A tyrosine stands out from one helix of type II 3-dehydroquinate dehydratase from Lachnospiraceae, near a strand whose backbone is open to pairing. This site was the target for a 68-residue minibinder. All structures and outcomes described here were computed, and none has experimental support.

Target sequence: MSKFLMLHGYGHDMMGKNPNGKHGSTTMEMLDDMLLKKAKELNVEVESFQNNDTKVVSDRIFSASAEFDGILFNPASWMDNGQDLCEALDKCTIPVLEIHLGNFNKKDTVTNVIAPHVTGILSGFGEQVYPLGLEVLNTYLKNR

Starting binder: SPELFVLISDPAIQGMSPEERRALAEALAAAAFSMSPNNDIQRVSVYFVEREGDEPKLTRVRVDRVRQ

Below, residues numbered above 100 belong to the target, as does K38; all others belong to the binder. Initially, the binder's first strand paired with the target's I121, and its first helix lay against L132, E135, V136 and T139. The tyrosine, Y140, touched I8, D10, I13, L24 and L28. Each design was compared with its parent, the best sequence up to that point.

## Design 1: F5→A + A27→I

F5, in the first strand, rested on N105, while A27, in the helix, only grazed T139 and N143. Predicted binding was unchanged, and the parent was kept. A5 barely reached I121 and L122, I27 packed against N143, and L28 lost V136. Either the effects offset each other or these contacts mattered little.

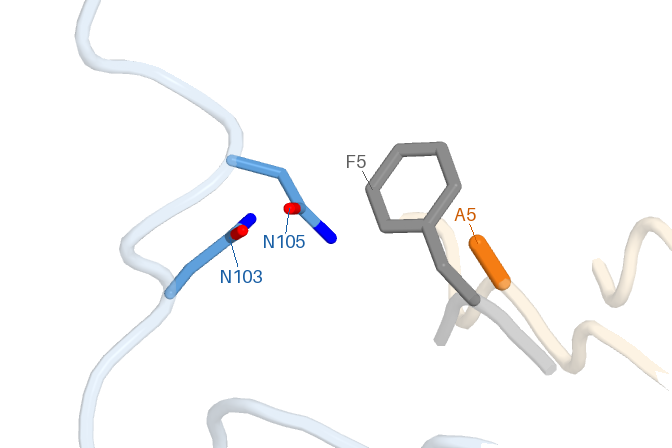
F5→A near target N103 and N105, with the old side chain gray, the new one orange and target residues blue. Only one of the repeated predictions is pictured each time, with dashes for its possible hydrogen bonds; only those that persist from model to model count as bonds in the text.

## Design 2: P2→E + S9→L + L24→T

P2 brushed F125, the loop residue S9 shared a backbone hydrogen bond with T119, and L24 lay on Y140 and N143. The calculation disfavored this combination, which was dropped. No reliable binding arrangement emerged, so the contacts could not show which mutation was responsible.

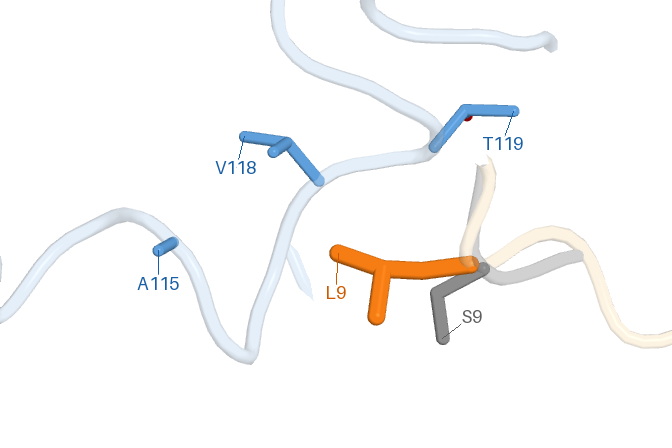
S9→L beside target A115, V118 and T119.

## Design 3: S9→Q

Serine's contribution had been its backbone bond to T119. With glutamine, the modelled interface improved, and this design became the parent. Q9 kept that bond, packed on T119 and added hydrogen bonds to the backbone of A115 and V118. Its longer side chain probably let the amide reach polar groups in the target loop that serine could not.

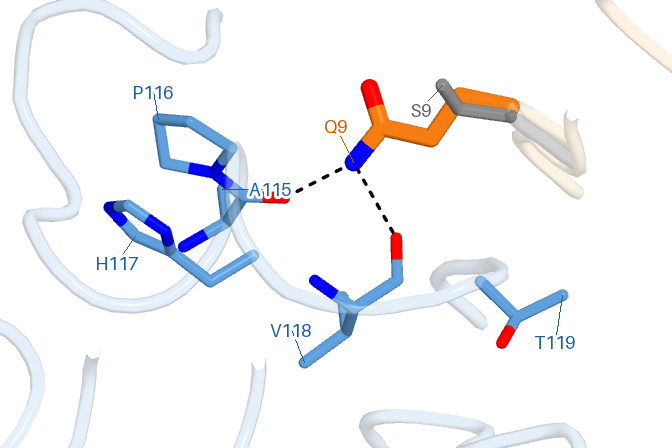
S9→Q beside the target segment from A115 to T119.

## Design 4: L7→I

L7 both paired with the backbone of I121 and packed against it. Predicted binding was reduced, so leucine stayed. I7 preserved the hydrogen bond but lost the packing. Isoleucine branches closer to the backbone, which may have altered the fit, although the lost contact was not necessarily the cause.

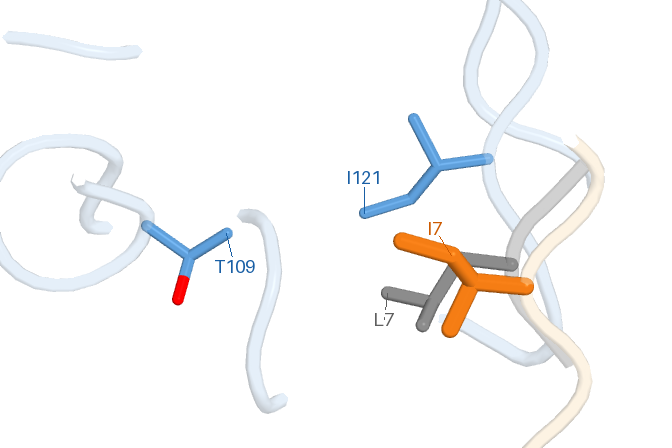
L7→I near target T109 and I121.

## Design 5: V6→L + L7→I + A31→I

In the strand, V6 scarcely touched I121 and L122, and L7 lay on I121; in the helix, A31 met E135 and T139. The modelled interface improved greatly, and all three mutations were carried forward.

L6 now packed on L122, I31 added L132, and I7 retained both of its contacts with I121. F5 gained a backbone bond to S123, L4 reached G124 and A32 reached L132, while contacts with N143 and between M35 and E135 disappeared. The larger side chains at 6 and 31 plausibly filled hydrophobic space between the target's strand and helix, though neither was tested alone. A mutation disfavored by itself, L7→I, could thus belong to a favored combination.

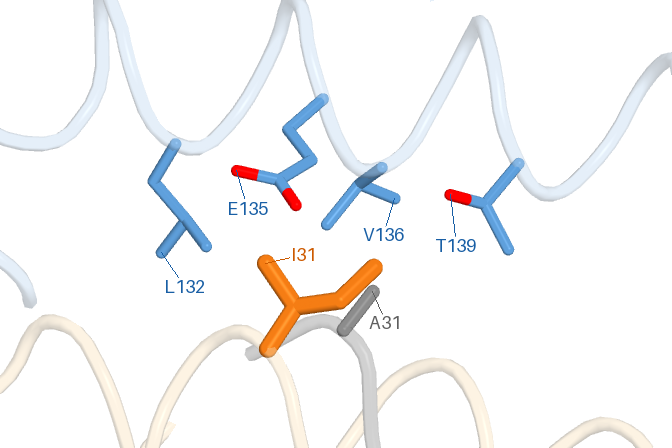
A31→I facing target L132, E135, V136 and T139.

## Design 6: I7→T + I13→T

I7 lay against I121, and the loop residue I13 against Y140 and R144. The calculation showed no clear preference, and the parent stood. T7 kept only its backbone bond, and T13 touched only Y140. Side-chain packing on I121 was apparently dispensable here, so its loss was an incomplete explanation for design 4.

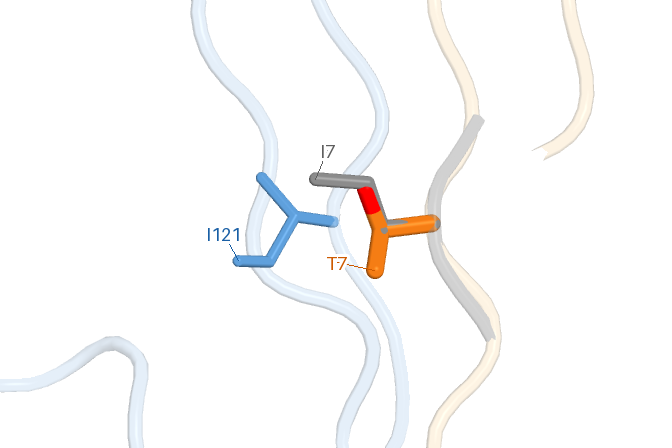
I7→T next to target I121.

## Design 7: L24→I

In the parent, the helix residue L24 packed on Y140. Predicted binding stayed about level, and leucine was retained. I24 merely skimmed Y140, N143 and R144, and I13 lost R144. With other binder residues also covering the tyrosine, this contact may have been partly redundant.

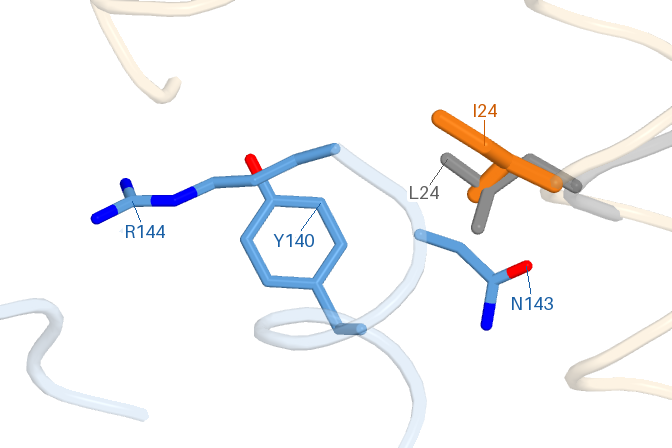
L24→I near target Y140, N143 and R144.

## Design 8: I13→F

I13 rested on Y140 and R144. The modelled interface deteriorated with phenylalanine, and the mutation was discarded. F13 kept both partners and added N143, and D10 gained a backbone bond to T119, but L24 came off Y140. The bulky ring may have crowded its neighbors. Since L24 had loosened harmlessly in design 7, the contacts alone did not explain the decline.

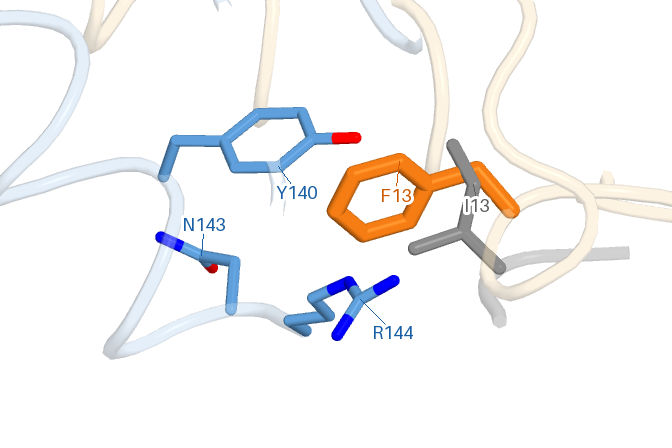
I13→F beside target Y140, N143 and R144.

## Design 9: L6→V + I7→L + I8→L

These consecutive strand residues packed on L122, I121 and Y140, respectively. Their replacement was strongly disfavored by the calculation and was not adopted. L7 and L8 kept the same partners, but V6 hardly reached L122. The contacts of L4 with G124, I13 with R144 and A32 with L132 also vanished. Shortening residue 6 may have left a hydrophobic gap, although the other two mutations could have contributed.

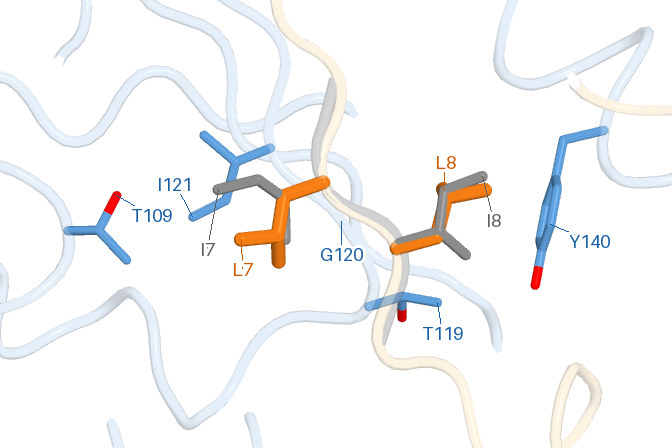
I7→L + I8→L near target T119, G120, I121 and Y140.

## Design 10: L4→V + M16→Y

L4, early in the strand, contacted L122, G124 and F125, whereas M16, in a loop, only brushed N143. Predicted binding improved, making this the new parent. V4 retained just F125, and Y16 stayed at the fringe, near N143 and R144. The gains appeared elsewhere: L6 reached V136, I7 reached V110 and Y47 reached K106, though I13 slipped from R144. The binder may have settled differently, but neither mutation could be credited separately.

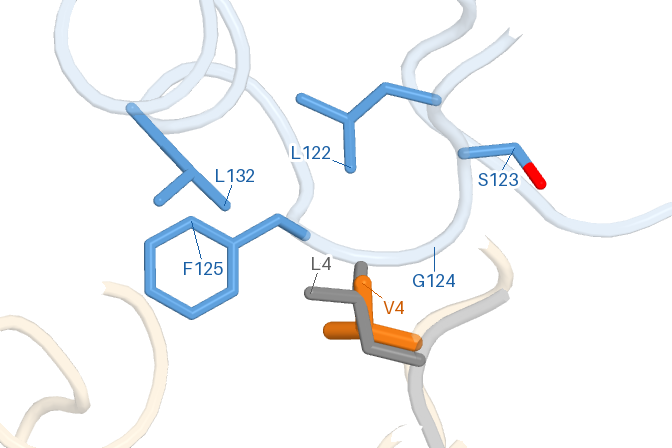
L4→V near target L122, G124, F125 and L132.

## Design 11: F5→V + A32→P + V66→P

F5 packed on N103 and paired with the backbone of S123, A32 touched L132, and V66 had no lasting target contact. The modelled interface was neither better nor worse, so the parent remained. V5 kept only the backbone bond, P32 added F125, and P66 stayed clear of the target. L6 lost V136, I7 lost V110 and M35 lost K38, so gains and losses may have balanced.

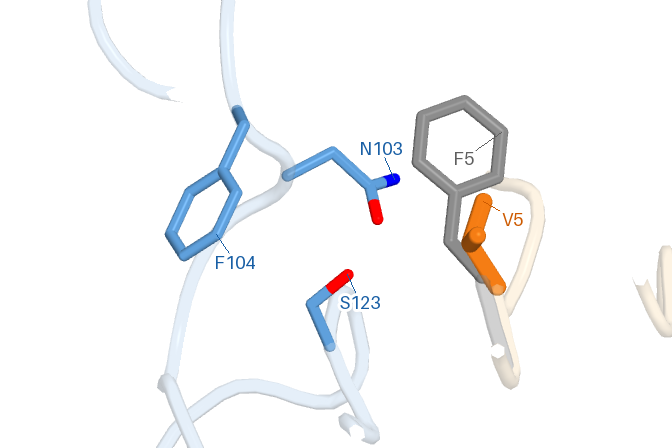
F5→V near target N103, F104 and S123.

## Design 12: L6→M + I8→M + D10→E

L6 packed on L122 and V136, and I8 on Y140. D10, in the following loop, touched T119, hydrogen-bonded to Y140 and formed a salt bridge with R144. Predicted binding fell sharply, and the design was set aside. The calculation could not place the binder with confidence. Flexible methionines may have fitted poorly, or the longer glutamate may have misplaced its charge; the design could not distinguish these possibilities.

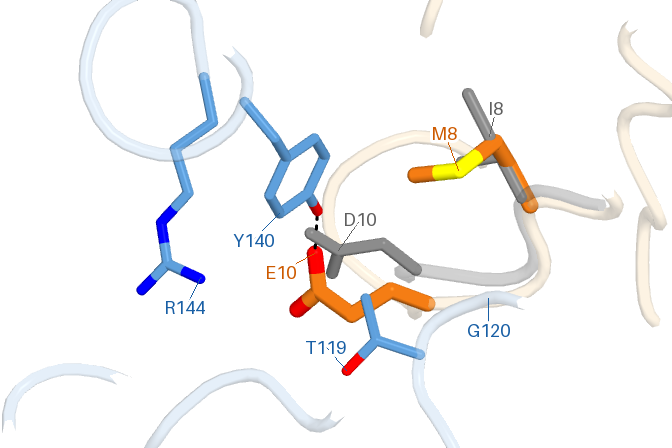
D10→E + I8→M near target T119, G120, Y140 and R144.

## Design 13: F5→V

This time the strand residue that touched N103 and S123 was mutated alone. Predicted binding was essentially unchanged, and F5 was kept. V5 gave up N103 but still paired with S123, suggesting that the aromatic ring contributed little.

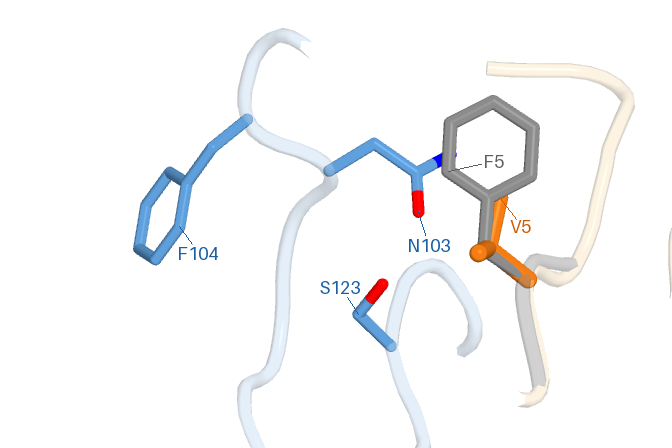
F5→V beside target N103, F104 and S123.

## Design 14: A32→P + S34→R

Within the helix, A32 met L132, while S34 made no persistent target contact. The calculation rated the design about equal to the parent, which was retained. P32 again added F125. R34 formed a salt bridge with E135 but also approached the positively charged K38, so repulsion may have offset attraction. Proline's tendency to distort helices could also have countered its extra packing.

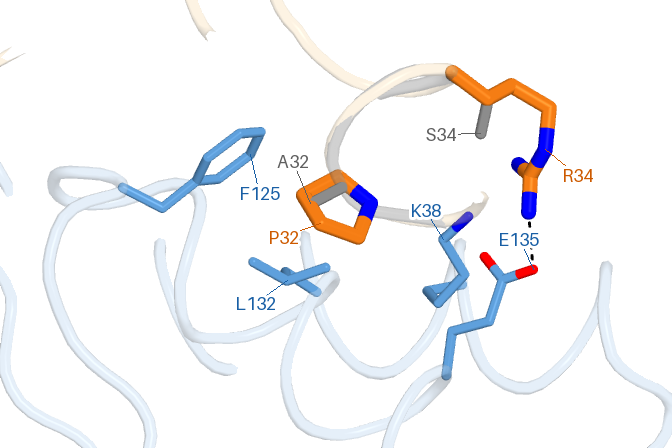
A32→P + S34→R facing target K38, F125, L132 and E135.

## Design 15: A27→I

The helix residue A27 had no stable partner on the target. Enlarging it left the modelled interface about as good as before, and alanine stayed. I27 reached N143, as in design 1, but a hydrophobic group probably gained little against this polar residue.

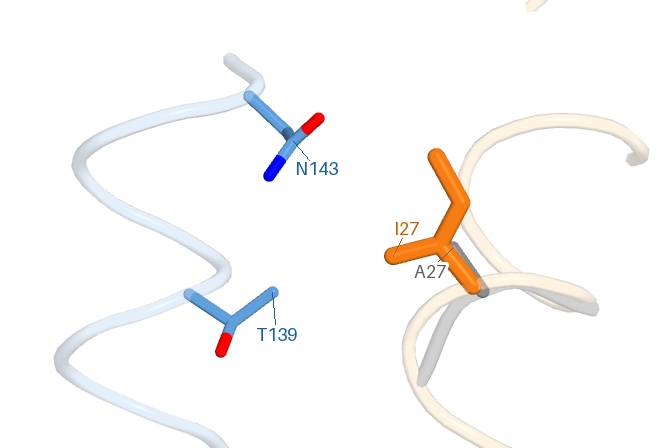
A27→I near target T139 and N143.

## Design 16: I13→T

By now, I13 only skirted Y140 and R144. Predicted binding held steady, and the parent was not replaced. T13 packed on Y140. As in design 6, this loop position seemed to tolerate a smaller, more polar residue.

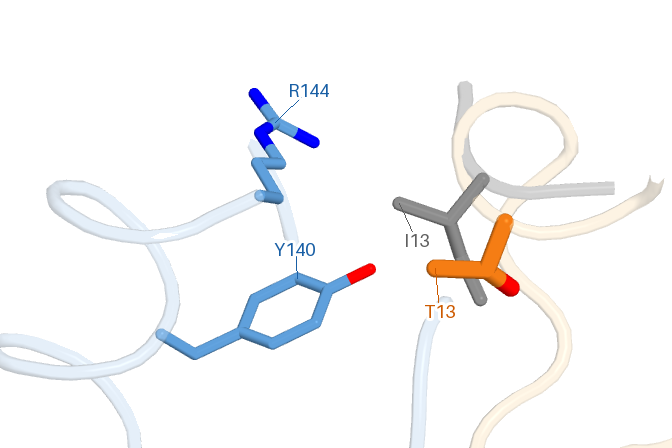
I13→T beside target Y140 and R144.

## What the predictions favor

Design 10 was the best overall, with a confidently modelled interface that the calculation favored far above the starting one. It carried L4→V, V6→L, L7→I, S9→Q, M16→Y and A31→I.

Final binder: SPEVFLIIQDPAIQGYSPEERRALAEALAAIAFSMSPNNDIQRVSVYFVEREGDEPKLTRVRVDRVRQ

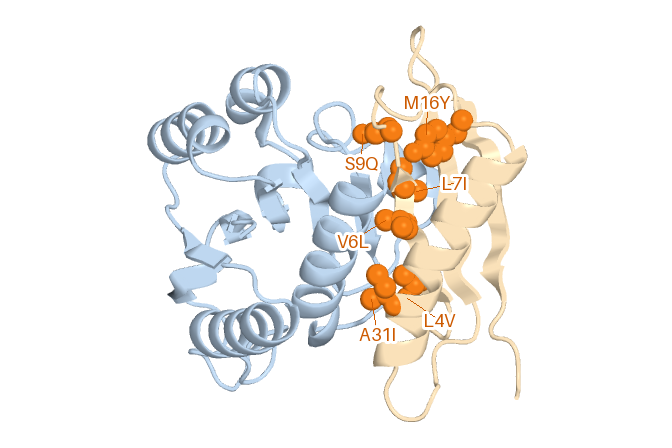
The final complex, with the target pale blue, the binder pale orange and the side chains that differ from the start as orange spheres.

The predictions favored a binder strand that paired, through positions 5, 7 and 9, with the target's S123, I121 and T119. Beside it, they favored aliphatic side chains, with L6 on L122 and V136 and I31 on the helix face from L132 to T139, although these were introduced together. L28 and M35 extended the hydrophobic surface, and V4 and I41 covered F125. The clearest single gain came from glutamine at 9, a polar side chain long enough to reach the target loop's backbone. I8 and D10 engaged Y140, with D10 also pairing with R144; neither was mutated alone, but both were present in every favored design.

The calculation disfavored phenylalanine at 13 and the combinations that replaced L6 and I8 together. Side chains at 5 and 27 were more forgiving, and neither extra packing on N143 nor a salt bridge beside K38 came with a predicted benefit.